# Nanobody variants against a methylated-DNA–protein-cysteine methyltransferase

The target was methylated-DNA–protein-cysteine methyltransferase from Actinomycetes.

Target sequence: MNDELHERIRAVIADVPAGTVATYGDVAALSGAPSPRMVGRALAEDGHDLPWHRILRANGTPAPHLLHEQLERLRAEGVLADGEKVDLRKYRWRPDGDEPGEDEPPGLF

Starting nanobody, numbered sequentially along the chain: EVQLVESGGGLVQPGGSLRLSCAASGFFFVLSNAIHWVRRAPGKGEELVARIALYSGKTYYADSVKGRFTISADISKNTAYLQMNSLRVEDTAVYYCARGIVFRSGGVLISNLDHWGQGTLVTVSS

Predicted starting complex, target first:
Amino acid sequence: MNDELHERIRAVIADVPAGTVATYGDVAALSGAPSPRMVGRALAEDGHDLPWHRILRANGTPAPHLLHEQLERLRAEGVLADGEKVDLRKYRWRPDGDEPGEDEPPGLF
Amino acid sequence: EVQLVESGGGLVQPGGSLRLSCAASGFFFVLSNAIHWVRRAPGKGEELVARIALYSGKTYYADSVKGRFTISADISKNTAYLQMNSLRVEDTAVYYCARGIVFRSGGVLISNLDHWGQGTLVTVSS
């Protein structure tokens, strides 16, 4: 993995807001990574200072070896699971902030 | 060093045009980002003028500038732009570029702006 791609993956993960989640595939698409596997590799190698707990598998589940810790951290941010699964329809981060056809001023923070 | 740098401000007559640029230095714009132009007129608070979401290309414009201003971005050049046409005296302000993300929390649309430029002054006067 080249340094620029690594930094783009890290930047996208850092952008995921508290109270939302993204999939490994979402991060790949937003960073230009060629696969979700490369996102997982970046997190394994250099993800300790990132909100890795906000990154889920495509079906809304944590990585199996991190299940309890990931769900506990998500619960602290208001993201609730049904058993082991987070409802992506409810919590998935939408980077543009809009539904199709909606254009309203956001609050500035 | 991580920064946004605005340029293109100046003095212009009413009805004139200016193009503002916003270049990122020390970091990359990624598709999760949105780029904002915020202005502050003398004695006024901040007004969100325009926003572009880089993933979708969707834009927002304040009612006061719709039809006159156009926001755009060239991600390959790490730069965003604001084309300002038909300028009016009330457009006089310091214009700031800001980068962040836009998302909904509790049904409310939020811009979380984490990087700001120093601002560029636009003066519209006869």

All structures and changes in binding were computed predictions, and none was checked by measurement.

## Ala34Ser

Ala34, in the nanobody's CDR1, had no stable contact with the target. When serine was introduced, predicted binding held about steady, and the starting design remained the template. Ser34 made no stable contact either, which probably explains the indifference, although a few contacts shifted elsewhere.

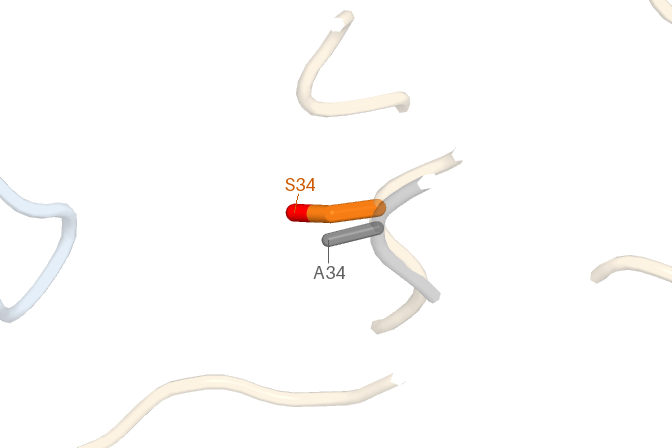
Ala34Ser, with the old side chain in gray and the new in orange; target residues, blue in other close-ups, were too distant to draw. Here and below, any dashes link polar atoms that lie close in one sampled model; the text counts only contacts that most of the models share.

## Ile101Thr

Ile101 in CDR3 rested against the target's Asp15, Pro17 and Trp93. With threonine present, modelled binding appeared diminished, and the mutation was dropped. The variant could not be placed reliably on the target. A smaller, more polar side chain probably covered the proline and tryptophan rings less well.

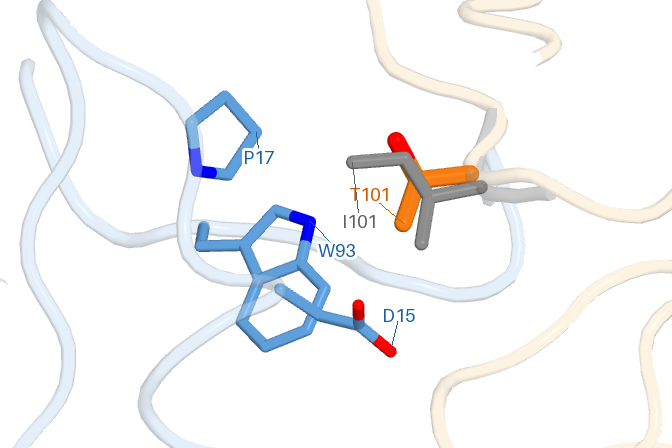
Ile101Thr beside target Asp15, Pro17 and Trp93.

## Phe103Gln

Phe103 in CDR3 lay against the target's Pro17. The glutamine variant was predicted to be a worse binder than the template and was set aside. Its binding geometry was uncertain. Aromatic rings pair well with proline, and a flexible, polar amide may have been a poor substitute.

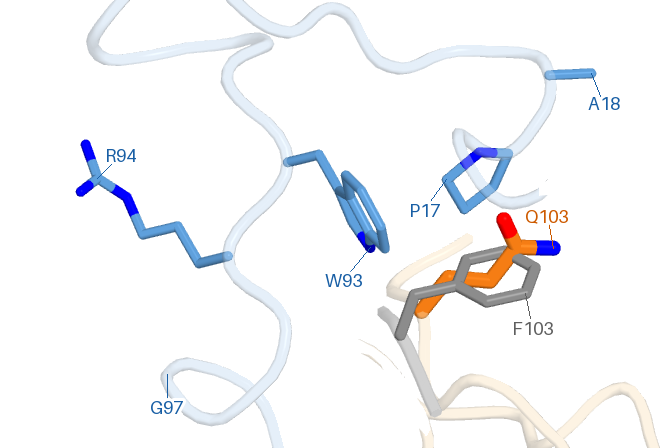
Phe103Gln with target Pro17, Ala18, Trp93, Arg94 and Gly97.

## Ile101Leu

This mutation exchanged CDR3's Ile101, which touched target Asp15, Pro17 and Trp93, for its isomer. Introducing leucine loosened predicted binding, so isoleucine stayed. No dependable model of the complex emerged. Since leucine kept the hydrophobicity and threonine the β-branching, the site seemed to need both together.

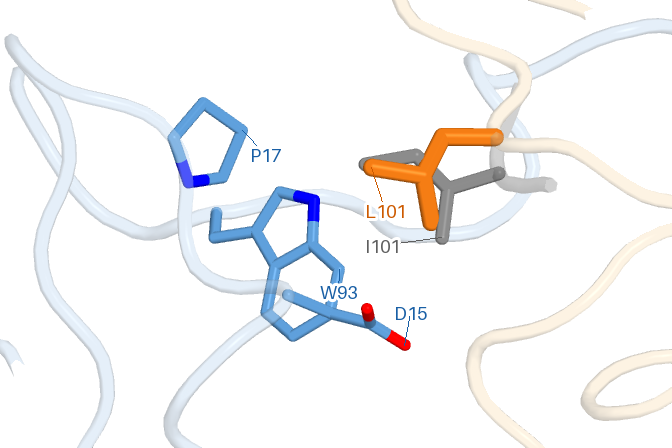
Ile101Leu beside target Asp15, Pro17 and Trp93.

## Ala53Ser + Phe103Tyr

Ala53 in CDR2 touched the target's Asp96, and Phe103 in CDR3 touched its Pro17. In the presence of both mutations, computed binding appeared enhanced, and this variant became the template.

Ser53 only grazed target Asp96, and Tyr103 only grazed target Gly97. Elsewhere, binder Tyr55 settled against target Pro95 and Asp96, and binder Lys66 formed a salt bridge with target Asp103, while the binder's Ile101 and Leu109 lost contact with target Trp93 and Gly97, respectively. The added hydroxyls may have suited this polar target loop while preserving the aromatic ring at 103, but neither mutation was tested alone.

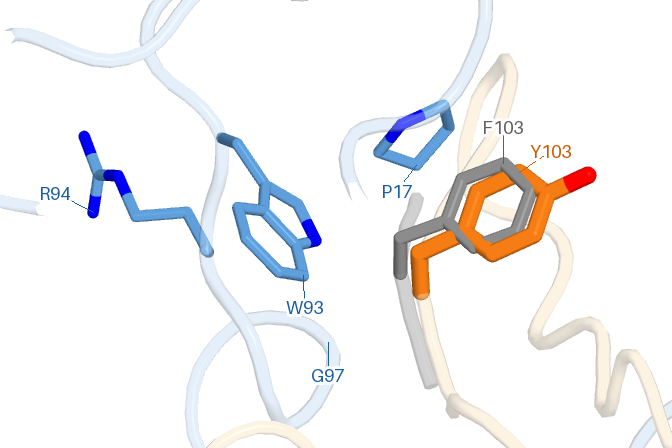
Phe103Tyr with target Pro17, Trp93, Arg94 and Gly97.

## Val30Trp + Ser32Leu

In CDR1, Val30 sat against Arg8, Ala11 and Val12 of a target helix, while Ser32 hydrogen-bonded to target Asp15 and touched Trp93. The double variant was predicted to bind far worse than the template and was discarded. It had no reliable placement. Tryptophan may have crowded the helix, and leucine could not supply serine's side-chain hydrogen bond, so either could have been responsible.

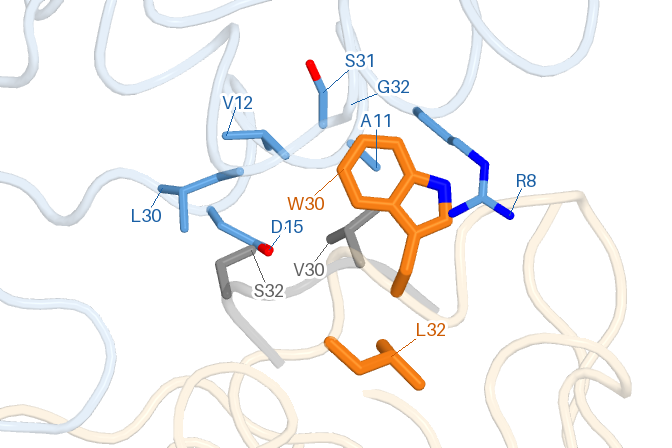
Val30Trp + Ser32Leu overlaid on the template's pose, near target Arg8, Ala11, Val12, Asp15 and Leu30.

## Asn33His + Ser111Glu

Asn33 in CDR1 hydrogen-bonded to target Asp15, and Ser111 in CDR3 paired backbone to backbone with target Leu108. Introducing histidine and glutamate gave much looser predicted binding, and neither was kept. The new contacts could not be established. Histidine may have been too bulky beside Asp15, or glutamate may have disturbed the pairing with the target's tail, just beyond an acidic stretch.

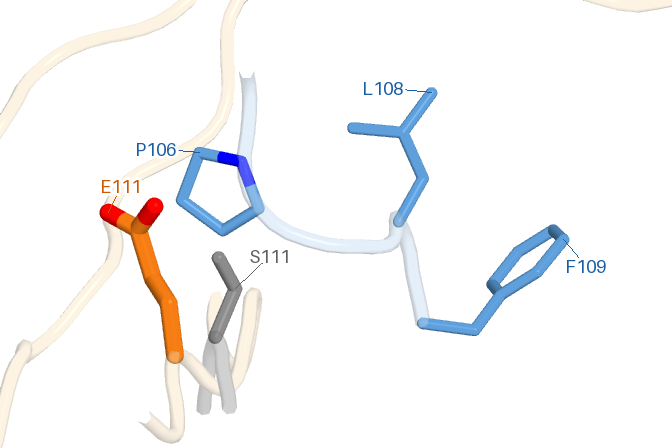
Ser111Glu with target Pro106, Leu108 and Phe109.

## Tyr55Glu + Leu113Phe

Tyr55 in CDR2 lay across target Leu30, Pro95 and Asp96, and Leu113 in CDR3 touched target Phe109. With both mutations present, modelled binding appeared greatly diminished, leaving the template unchanged. No trustworthy arrangement was found. Trading an aromatic ring for a negative charge near Asp96 was a plausible cause, though the larger phenylalanine may also have contributed.

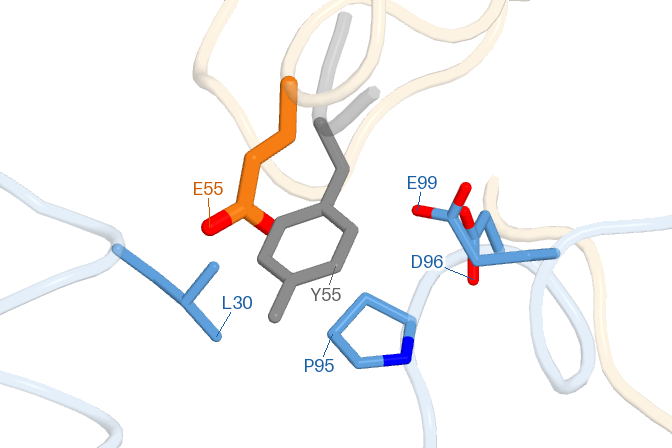
Tyr55Glu overlaid on the template's pose, with target Leu30, Pro95, Asp96 and Glu99.

## Ser56Glu

Ser56 in CDR2 hydrogen-bonded to the target's Asp96. The glutamate variant was a worse predicted binder than the template and was not retained. Its position on the target was unresolved, but replacing a hydrogen-bond donor with a carboxylate probably brought repulsion from this acidic loop.

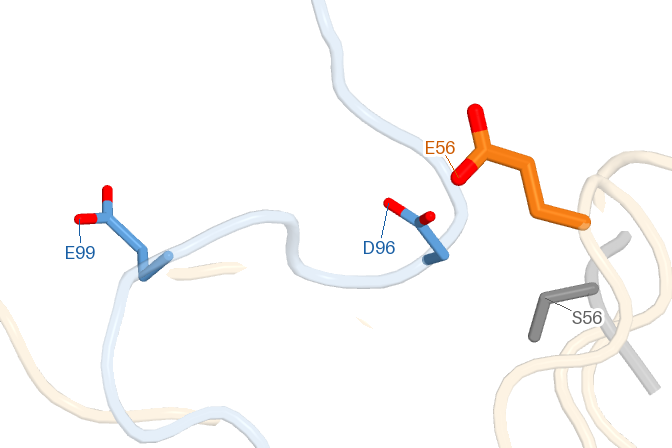
Ser56Glu beside target Asp96 and Glu99.

## Phe29Tyr

Phe29 in CDR1 hydrogen-bonded to target Arg8 through its backbone. When tyrosine was introduced, predicted binding became far looser, so phenylalanine stayed. The variant could not be positioned with confidence, and a backbone contact did not explain such sensitivity. The extra hydroxyl might have disturbed the packing that shapes CDR1.

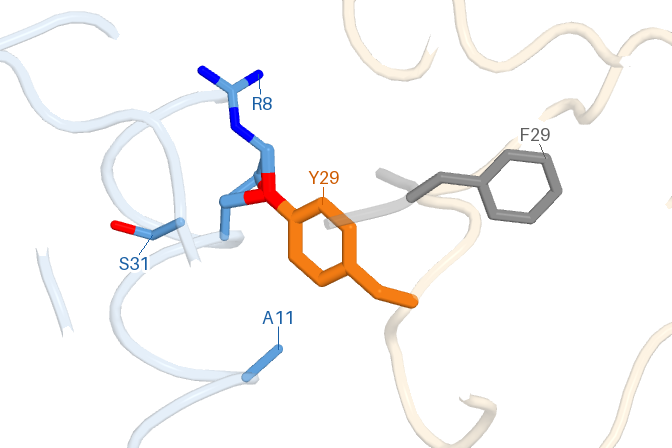
Phe29Tyr with target Arg8, Ala11 and Ser31.

## Phe28Lys + Tyr55Lys

Phe28 in CDR1 rested on target Glu4, Glu7 and Arg8, and Tyr55 in CDR2 on target Leu30, Pro95 and Asp96. With lysine at both positions, computed binding appeared sharply diminished, and the pair was dropped. The complex was too uncertain to assign contacts. Both charges had now fared poorly at 55, consistent with a need for the ring, although each came with a second mutation.

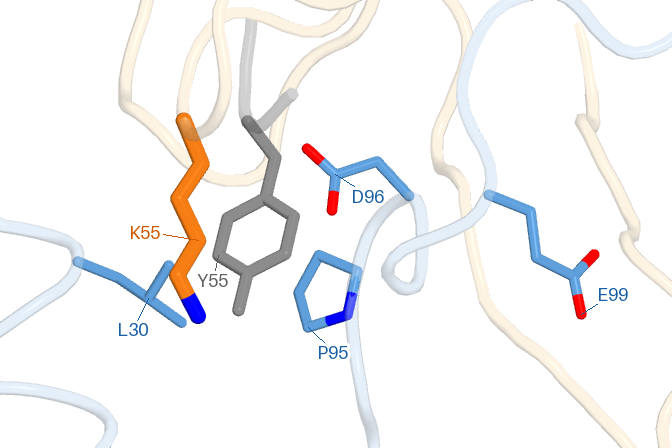
Tyr55Lys with target Leu30, Pro95, Asp96 and Glu99.

## Asn33Ala

Alanine removed the amide of CDR1's Asn33, which had hydrogen-bonded to target Asp15. This variant was predicted to be a better binder than the template and replaced it.

Ala33 made only marginal contact with Asp15. However, binder Ser32, Ser56 and Ile101 gained packing against target Val12, Asp96 and Trp93, respectively. Binder Phe28 lost target Glu7, and the binder's Phe29 hydrogen bond and Lys66 salt bridge disappeared. A smaller residue may have let its neighbours settle more favourably, which also fit the poor showing of the histidine-containing variant.

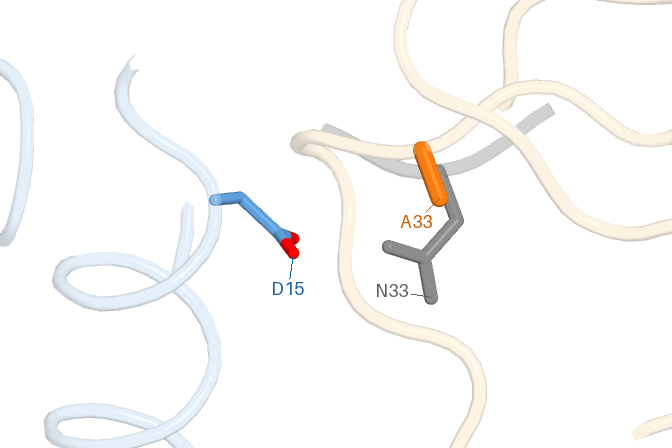
Asn33Ala beside target Asp15.

## Phe28Thr + Ala34Ser

In CDR1, Phe28 lay against target Glu4 and Arg8, while Ala34 had no stable target contact. Introducing threonine and serine tightened predicted binding, and both were carried into the template.

Thr28 only brushed Glu4 and Arg8, and Ser34 just reached target Pro95. Binder Leu113 gained a backbone hydrogen bond with target Phe109. Ala34Ser alone had been neutral, pointing tentatively to Phe28Thr, but that was on an earlier template. A small polar residue may have suited the charged helix surface, though the local contacts explained little.

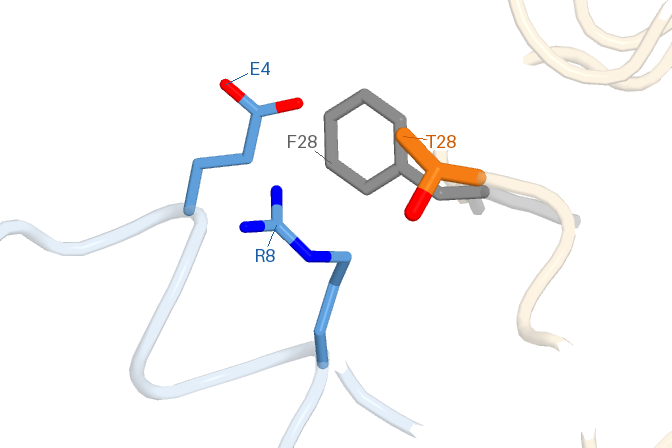
Phe28Thr beside target Glu4 and Arg8.

## Arg104Pro

Arg104 in CDR3 formed salt bridges with target Glu99, Glu102 and Glu104 and hydrogen-bonded to the backbone of target Gly97. In the presence of proline, modelled binding appeared severely diminished, and arginine was kept. No reliable binding mode emerged. Proline removed the charge that matched this acidic loop, a likely cause, and may also have distorted CDR3.

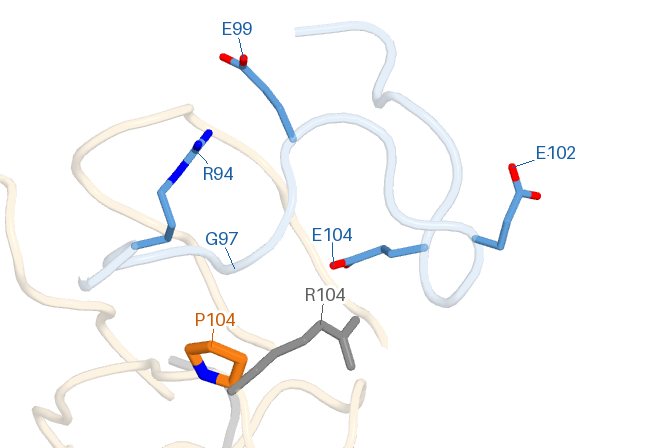
Arg104Pro with target Arg94, Gly97, Glu99, Glu102 and Glu104.

## Ile110Asp

Ile110 in CDR3 packed against the target's terminal Phe109. The aspartate variant was a far worse predicted binder than the template and was rejected. Asp110 merely skimmed target Pro106 and Gly107. Despite some gains elsewhere, binder Ser111 and Val102 lost their backbone hydrogen bonds to target Phe109 and Trp93, respectively. A carboxylate probably could not replace the hydrophobic support for the target's tail.

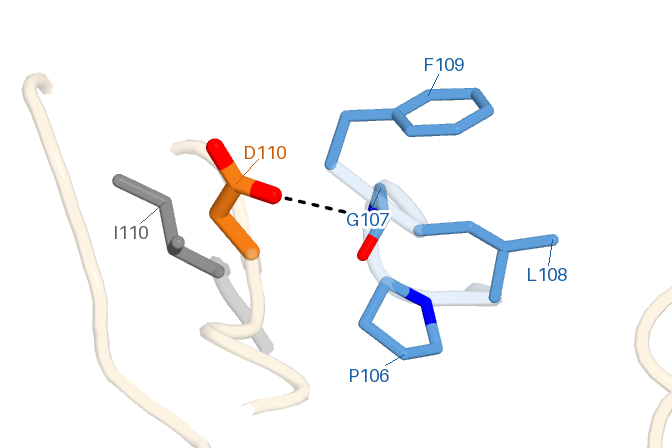
Ile110Asp with target Pro106, Gly107, Leu108 and Phe109.

## Val30Leu + Arg99Gly

Val30 in CDR1 touched target Arg8 and Val12, and Arg99 in CDR3 formed a salt bridge with target Asp15. Introducing leucine and glycine made predicted binding much looser, and the template stood. The new contacts were uncertain. Glycine removed the charge and may have made CDR3 floppier, while leucine, like tryptophan earlier, may have been too large at 30. These effects could not be separated.

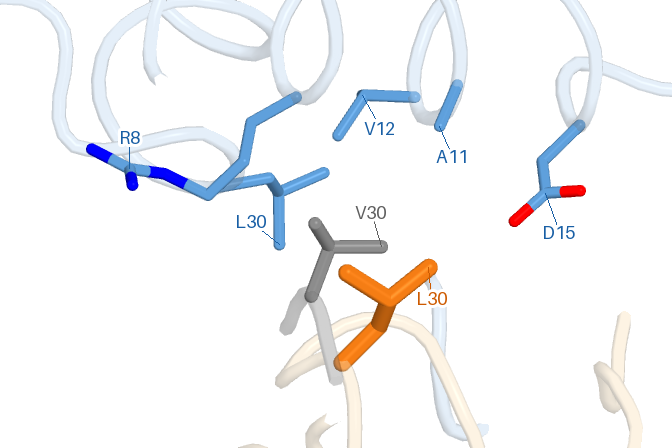
Val30Leu with target Arg8, Ala11, Val12, Asp15 and Leu30.

## The best design and what the target favoured

The best design carried Phe28Thr + Asn33Ala + Ala34Ser + Ala53Ser + Phe103Tyr. It was predicted to bind far better than the starting nanobody, with moderate confidence in its modelled interface.

Final sequence: EVQLVESGGGLVQPGGSLRLSCAASGFTFVLSASIHWVRRAPGKGEELVARISLYSGKTYYADSVKGRFTISADISKNTAYLQMNSLRVEDTAVYYCARGIVYRSGGVLISNLDHWGQGTLVTVSS

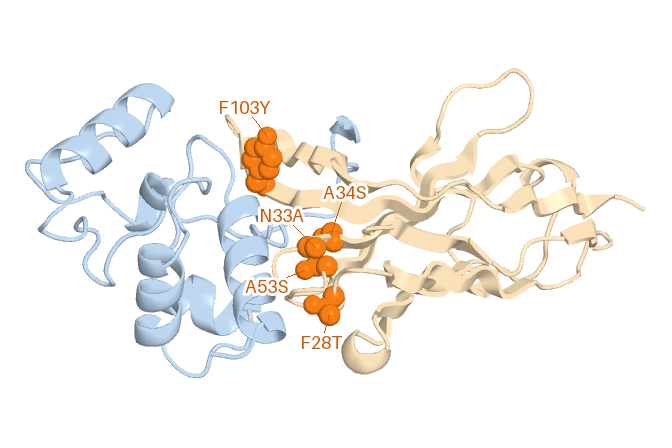
The final complex, with the target in pale blue, the binder in pale orange and side chains that differ from the start as orange spheres.

Against the target's helices, the predictions favoured compact CDR1 residues: Thr28, Val30, a hydrogen-bonding Ser32 and Ala33, with Phe29 left intact. Around target Asp15, Pro17 and Trp93, they favoured a hydrophobic, β-branched isoleucine at binder position 101 and an aromatic ring at 103, with binder Arg99 supplying a salt bridge.

Along the target's acidic loop, the preferred binder offered a positive Arg104, small hydroxyl side chains at 53 and 56, and the ring of Tyr55. It held the target's tail through backbone pairing by Leu109, Ser111 and Leu113, supported by a hydrophobic Ile110.

The predictions argued against acidic residues at binder positions 56 and 110, threonine or leucine at 101, glutamine at 103, proline at 104 and tyrosine at 29. Extra bulk at 30, 32, 33 or 113 and charge at 55 or 111 also looked unfavourable, as did lysine at 28 and glycine at 99, but that evidence came only from paired mutations.